# Fitting a minibinder to a hemerythrin-like protein

The chemical problem at this site was how to cover exposed nonpolar side chains while accommodating the charged ones among them. The target, a hemerythrin-like domain-containing protein from Dechloromonas, presented a helical face where methionine, valine, phenylalanine and isoleucine lay close to several acidic residues and an arginine. The binder was a 92-residue miniprotein that met this face with two helices and a loop.

Target sequence: MFGQGGFGMHKNYDAVVWDPAMSVGQPRLDYDHKLFIGFFNEMMAHADADVHSEFISGFLDKFMRYVGAHFVEEERYMTDIAYPGAEEHRRLHNETVEQLTHIFELTILGEQRAVSMLVDFIVQGYEHHLLVEDRKLAEFVRLRSQPIRYA

Starting binder: DDDSDEILKKFRRAIKLLFRLFPNLVRIFPERSDDGDDGDPIIKKILKLFKKLLIKLVAQFAKDAGDPDVVKLFLPFLSDDPFLRLVFEFAD

Predicted starting complex, target first:
Amino acid sequence: MFGQGGFGMHKNYDAVVWDPAMSVGQPRLDYDHKLFIGFFNEMMAHADADVHSEFISGFLDKFMRYVGAHFVEEERYMTDIAYPGAEEHRRLHNETVEQLTHIFELTILGEQRAVSMLVDFIVQGYEHHLLVEDRKLAEFVRLRSQPIRYA
Amino acid sequence: DDDSDEILKKFRRAIKLLFRLFPNLVRIFPERSDDGDDGDPIIKKILKLFKKLLIKLVAQFAKDAGDPDVVKLFLPFLSDDPFLRLVFEFAD
Repeated sequence: MFGQGGFGMHKNYDAVVWDPAMSVGQPRLDYDHKLFIGFFNEMMAHADADVHSEFISGFLDKFMRYVGAHFVEEERYMTDIAYPGAEEHRRLHNETVEQLTHIFELTILGEQRAVSMLVDFIVQGYEHHLLVEDRKLAEFVRLRSQPIRYA
Repeated sequence: DDDSDEILKKFRRAIKLLFRLFPNLVRIFPERSDDGDDGDPIIKKILKLFKKLLIKLVAQFAKDAGDPDVVKLFLPFLSDDPFLRLVFEFAD
């Protein structure tokens, strides 16, 4: 119940709670996004952690596994529905993997800046990937069942 | 001495962490085909990354120790790789 102290400095960025409006209409992807929210909240609660701590090691271990699995499932889904934005979305996944690889490298090297970069990476993943890119995917699915309208 | 012990301890920790997290490198590169592990471009990319990190760790260890002879203790494990030879030559 009481998992996170120190919310005062992050009041504008409180713990995220799943909202049905975040749904992309695919239960498997929605489940993955709920898992991401868990990672988000956990990392924010430990944003000042030491790069050498077991928290950072264990978090990065779990989170890297999650990211890989999530991108595989999402790319498979985009292929299955012939999503026209699939190539651009895959390119964004490649950039994301490169960023995470760099954070992994800095963590191995013991550079403390890896921790702030991980925080920024997770915030960017929430704000851009979850709230923007996956919403574009959901909108394509919705529009596919309706007549196209031009502005 | 105490400085050498601390430098070695730090290096050992980094190596252990690399091996702990290394399997996850396979997982974060989304495979667009199930090519397996023989001749797989993803596997080769991951091995190059692993070798690059190992070179950086050895180079950092040599720099911290201030003693190029410390690097020679790792030569039997690092020989025959062109990138690793460059690291050793640069550290000299």

All structures and binding effects here were computed estimates, which only experiments could confirm. Each design was built on the current lead, initially the starting binder, and its replacements were carried forward only if it came out ahead.

## Helix 1 and the nonpolar face

What R13N/L17M/I28Y did, basically, was reduce predicted binding sharply. In the current lead, Leu17 rested against target Thr107 and Ile108, Ile28 lay on target Met64 and Val97, and Arg13 only grazed target His52. Tyrosine may have been too bulky at 28, but the variant had no reliable docked structure in which to check that.

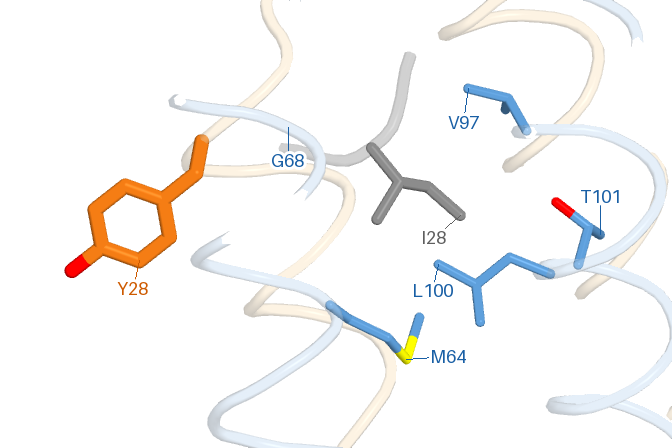
I28Y overlaid on the lead's pose near target Met64 and Val97, with the old side chain gray, the new one orange and target residues blue. These views use one predicted model apiece and draw its polar contacts as dashes; the text goes by what most predictions agree on, which may be fewer bonds.

L18I/N24G/L49H vs. the current lead on predicted binding: a large advantage to the lead. Binder Asn24 had hydrogen-bonded to both the side chain and backbone of target Asp61. Glycine cannot supply those side-chain bonds and tends to destabilize helices. Leu18, on target Phe104 and Ile108, and Leu49, on target Glu105, changed too, so the uncertain docking had several possible causes.

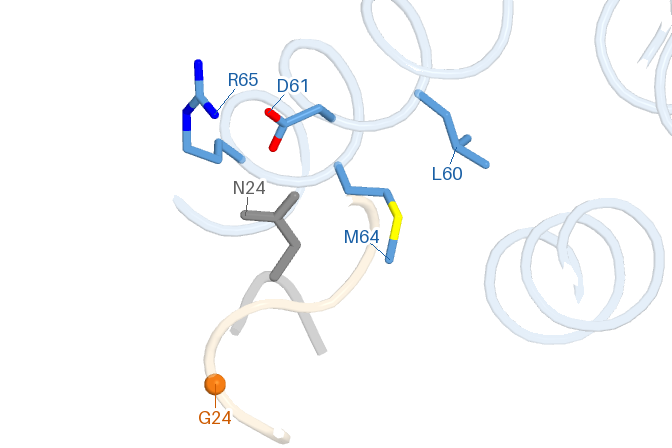
N24G superimposed on the lead's pose beside target Asp61 and Met64.

The R13K/L18G/I28A variant's engagement with the target likely faded a great deal, and no dependable pose emerged. Arginine to lysine preserved the charge, but the other replacements stripped away carbon that had covered target Phe104, Ile108, Met64 and Val97. Lost nonpolar burial was a plausible explanation.

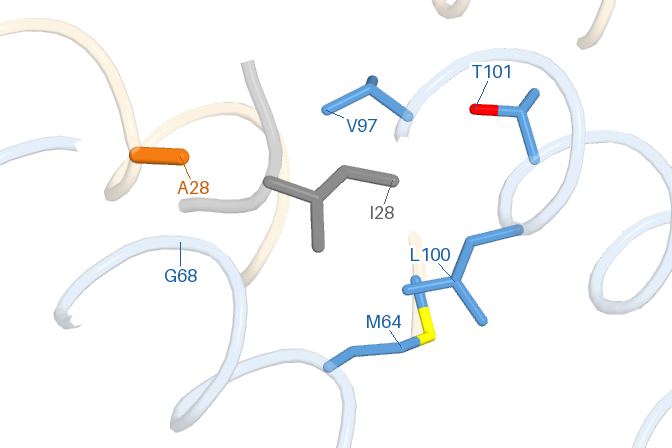
I28A overlaid on the lead's pose near target Met64 and Val97.

## Where the two helices met the target

Once L17M/R27K/L57D was introduced, the modelled interaction weakened greatly, leaving the binder's placement unresolved. Leu57, on helix 2, had covered target Ile108 and Leu109, where an aspartate would be costly to bury. The replacements at Leu17 and at Arg27, which leaned on target Arg65, were chemically milder but could also have contributed.

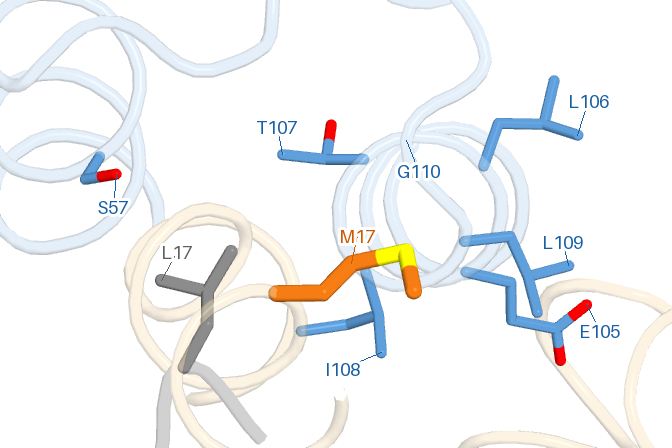
L17M placed on the lead's pose near target Thr107 and Ile108.

Where L21F/L53F was made, predicted affinity fell steeply. The two binder leucines had shared target Phe104, with Leu21 also touching Leu60 and Asp61, and Leu53 touching Glu105. Two new rings around an existing one might have crowded the site, although the model gave no trustworthy arrangement to show it.

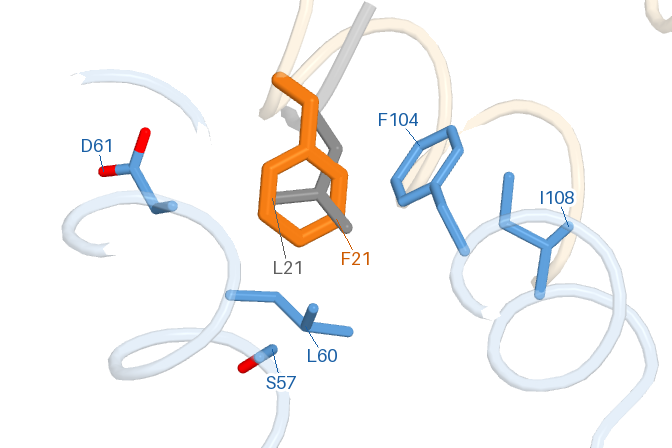
L21F among target Leu60, Asp61 and Phe104.

The short version for L17R/L21K/I28V: likely much worse binding. Two positive charges replaced leucines that had faced target Ile108 and Phe104, while valine shortened the side chain over target Val97. The complex was poorly defined, perhaps because charged groups give up their water reluctantly against a nonpolar surface.

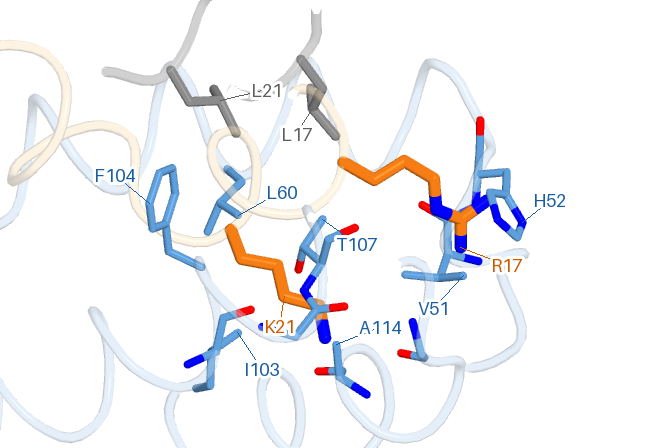
L21K and L17R overlaid on the lead's pose, with target Leu60, Phe104 and Thr107.

What N24G/L53R did was cut predicted binding heavily, with no convincing pose. Arginine at binder position 53 could in principle have paired with target Glu105, but it displaced a leucine that also covered target Phe104. Glycine again removed the amide that bonded to target Asp61, so the arginine could not be judged alone.

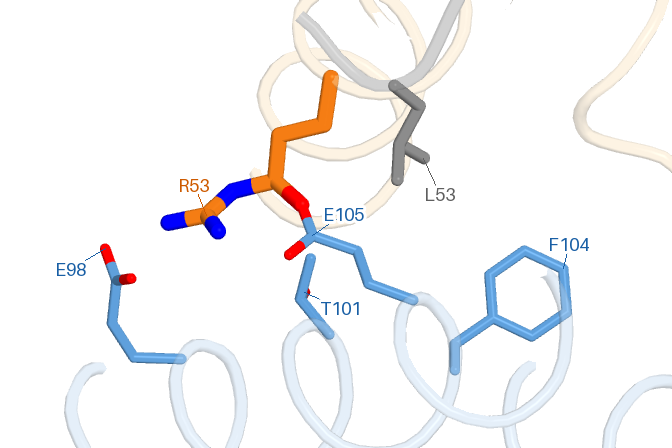
L53R near target Phe104 and Glu105.

## Helix 1, the adjoining loop and the polar rim

L25M/R27V vs. the current lead: the lead won by a wide margin on predicted binding. Binder Leu25 had touched target Phe104, and Arg27 had lain along target Arg65. Valine removed a possible charge repulsion, but it suits helices poorly, and methionine is more flexible than leucine. With docking uncertain, the contacts did not explain so large a loss.

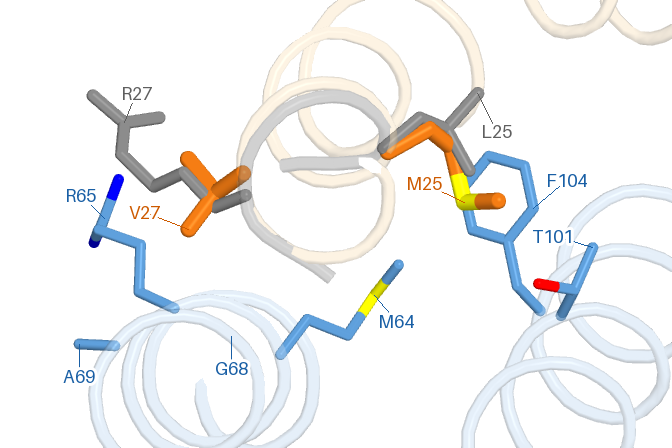
L25M and R27V with target Met64, Arg65 and Phe104.

Engagement by the R20H/I28M/L57F variant was predicted to fade badly, and it found no well-defined position. Binder Arg20 had formed salt bridges with target Glu54 and Asp61, which a shorter, mostly neutral histidine would struggle to reproduce. The other replacements stayed nonpolar but changed the shapes offered to target Val97 and Leu109.

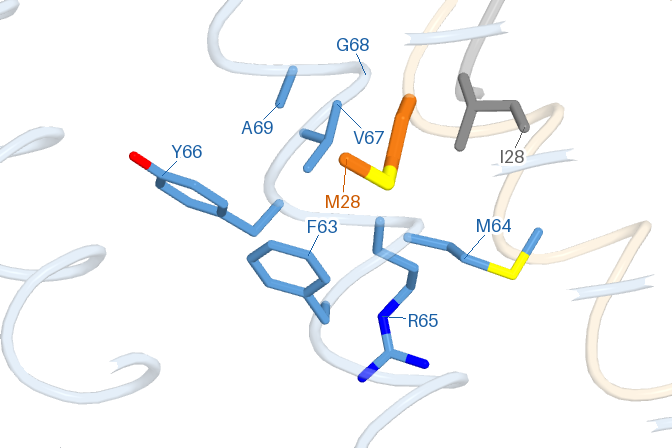
I28M superimposed on the lead's pose near target Met64 and Gly68.

Once R20Y/L21A/R32S was introduced, the computed interaction became far weaker. Besides Arg20, the binder lost loop residue Arg32, which had paired with target Glu75 and hydrogen-bonded to Asn94, though it sat near the like-charged Arg90. Alanine also offered less to target Phe104. These losses may have added up, but no credible pose was available to separate them.

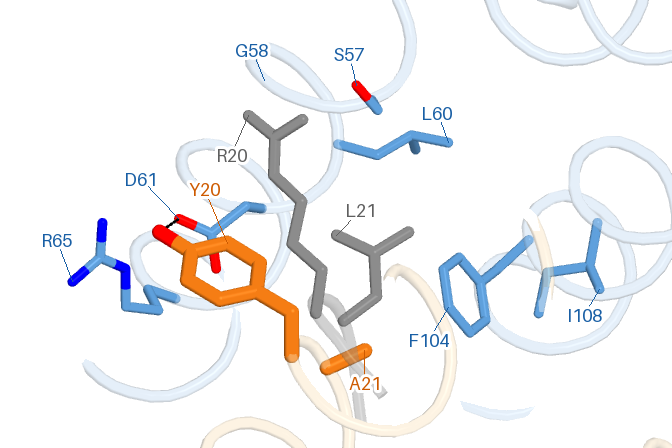
L21A and R20Y near target Ser57, Asp61 and Phe104.

Where N24L/I28A was made, predicted affinity slipped, and the binder adopted a different pose. Its new Leu24 touched target Met64, Val67 and Val97 but lacked the hydrogen bonds to Asp61. Ala28 kept target Val97 and exchanged Met64 for Asn94. The added nonpolar contact apparently did not compensate, possibly because the directional bonds of Asn24 had helped position the helix.

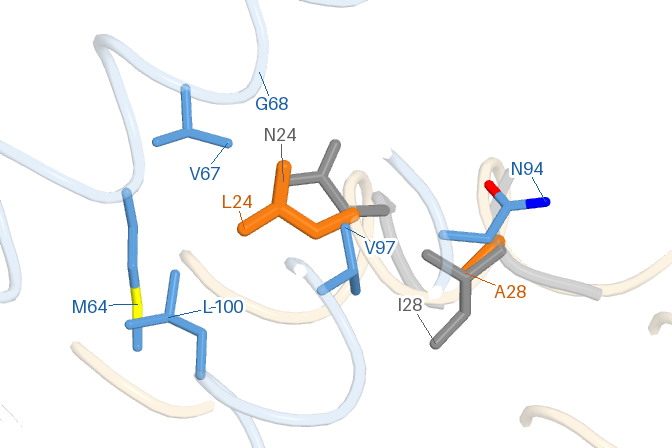
N24L and I28A near target Met64, Val67 and Val97, with the earlier binder laid onto the variant's pose.

The short version for R20Y/L21I/F29M: likely far poorer binding, and no settled pose. Tyrosine removed the binder's charge near target Glu54 and Asp61, isoleucine altered the branching beside target Phe104, and methionine replaced the loop ring on target Val97. Their individual effects remained unknown.

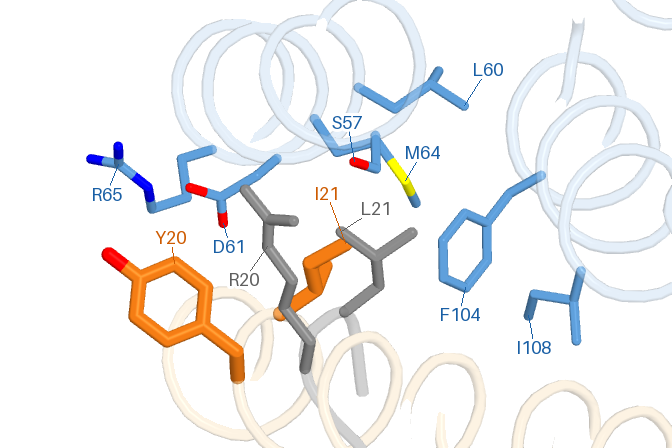
L21I and R20Y with target Ser57, Asp61 and Phe104.

What R13Y/I28V did, basically, was lower predicted binding drastically. Whereas binder Arg13 had scarcely reached target His52, Tyr13 lay against it and hydrogen-bonded to the backbone of His52 and Ser53, as well as to Ser57. Val28 kept target Val97 but traded Met64 for Gly68. Reduced coverage of Met64 might have mattered, yet these contacts hardly accounted for the size of the drop. New hydrogen bonds alone did not make a better design.

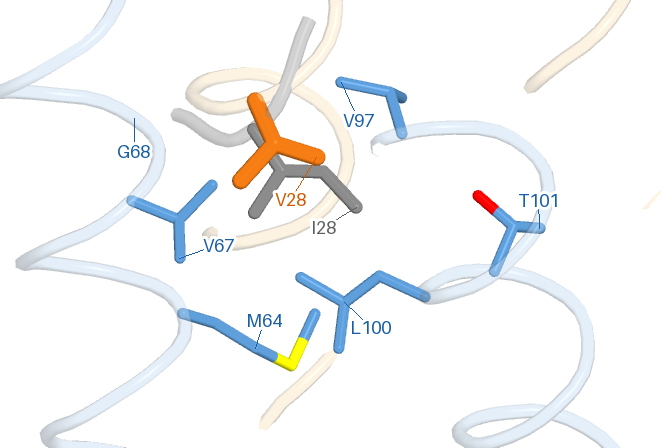
I28V near target Met64, Gly68 and Val97.

L18N/L21A/R27F vs. the current lead: predicted binding strongly favored the lead, which was still the starting binder. Two leucines around target Phe104 gave way to a polar and a small residue, and a ring replaced the arginine beside target Arg65. Thinner coverage of Phe104 was one possible reason that the docking became unreliable.

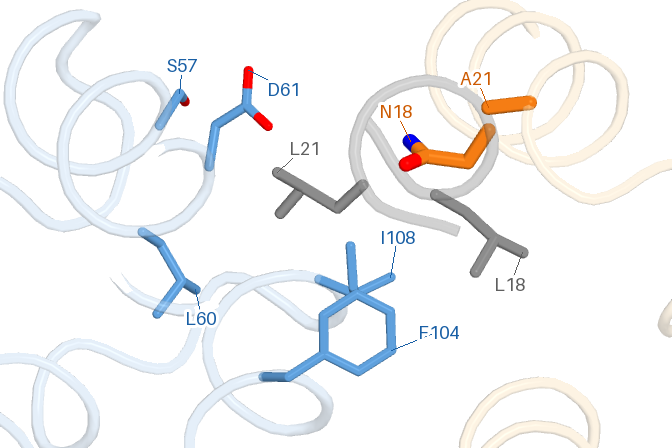
L21A and L18N overlaid on the lead's pose near target Phe104 and Ile108.

## The patch around target Phe104

The K16E/L53I variant's engagement with the target likely intensified, and it became the current lead. Binder Ile53 kept the contacts with target Phe104 and Glu105 and added Ile108. Position 16 made no lasting target contact as either lysine or glutamate.

Elsewhere, binder Phe22, Asn24 and Lys56 picked up target Phe104, Arg65 and Leu109, respectively, while Leu17, Arg20 and Leu21 lost their packing against target Thr107, Ser57 and Leu60. Isoleucine's shape may have fitted this patch better than leucine's, unlike the bulkier or charged residues tried there. However, Glu16 could have helped indirectly, for example by easing repulsion along a strongly basic helix.

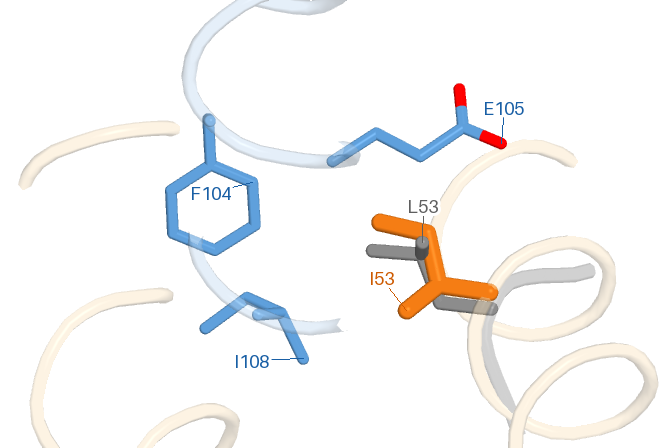
L53I with target Phe104, Glu105 and Ile108.

Once L21N/L25F/R32H was introduced on top of K16E/L53I, the predicted interaction strengthened, and this design took over as the current lead. Binder Phe25 touched target Met64, Thr101 and Phe104, just as Leu25 had in the preceding lead, but offered a broader surface. Asn21 kept target Phe104 and let go of Asp61. His32 had no persistent contact, giving up the bonds to target Glu75 and Asn94 along with the unfavorable approach to Arg90.

Meanwhile, binder Arg13 gained a hydrogen bond to target Ser57, Arg20 lost its bonds to Glu54 and Ser57, and Phe22 left Phe104. The ring at 25 may have filled the space better, though none of the three replacements was tested alone. Evidently neither Leu21 nor Arg32 was indispensable, a caution against blaming single residues for the earlier losses.

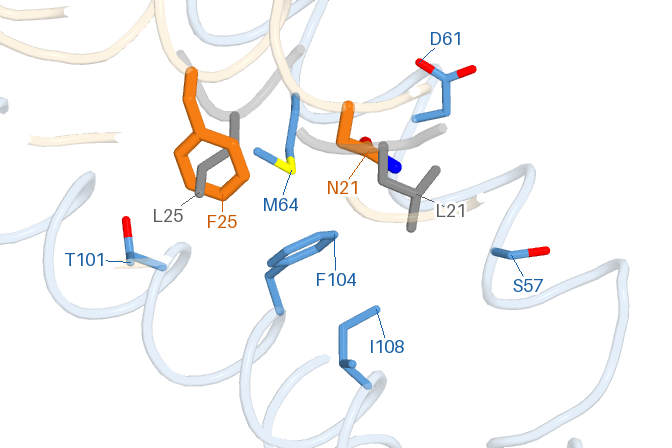
L21N and L25F near target Met64, Thr101 and Phe104.

## The assembled interface

The best design overall carried K16E/L21N/L25F/R32H/L53I. It was predicted to bind far better than the starting binder, with a confidently modelled interface.

Its sequence: DDDSDEILKKFRRAIELLFRNFPNFVRIFPEHSDDGDDGDPIIKKILKLFKKILIKLVAQFAKDAGDPDVVKLFLPFLSDDPFLRLVFEFAD

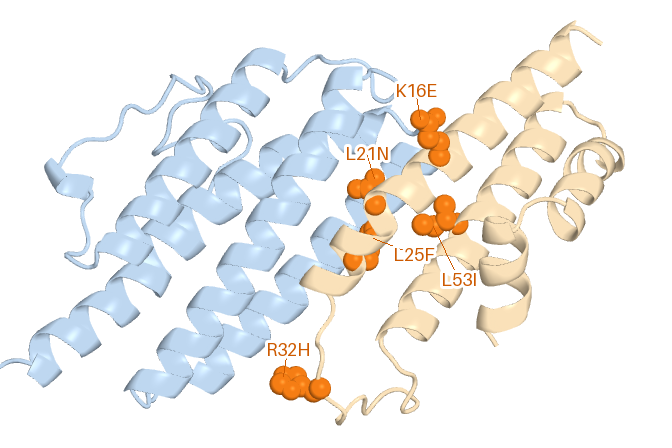
The whole final complex, with the target pale blue, the binder pale orange and the side chains that differ from the start as orange spheres.

## What this target wanted from a binder

The predictions favored close nonpolar coverage of target Phe104 and Ile108, extending to Met64, Val97 and Leu109. On the binder, that meant leucines at 17, 18 and 57, an aromatic ring at 25, a compact branched isoleucine at 53, and Ile28 and Phe29 over target Val97. Position 21 accepted asparagine, at least alongside Phe25 and His32.

Around this core, the favored design placed complementary polar groups. Binder Asn24 hydrogen-bonded to target Asp61, Arg13 reached target Glu54 and Ser57, and Lys52 and Lys56 formed salt bridges with target Glu105. The original salt bridges from binder positions 20 and 32 were not required.

The predictions argued against glycine in the contact helix, charges on the nonpolar patch, shrinking Leu18 or Ile28, and giving up the Asn24 amide. Because every design combined replacements, these preferences were inferences from groups of changes, and each would need testing on its own.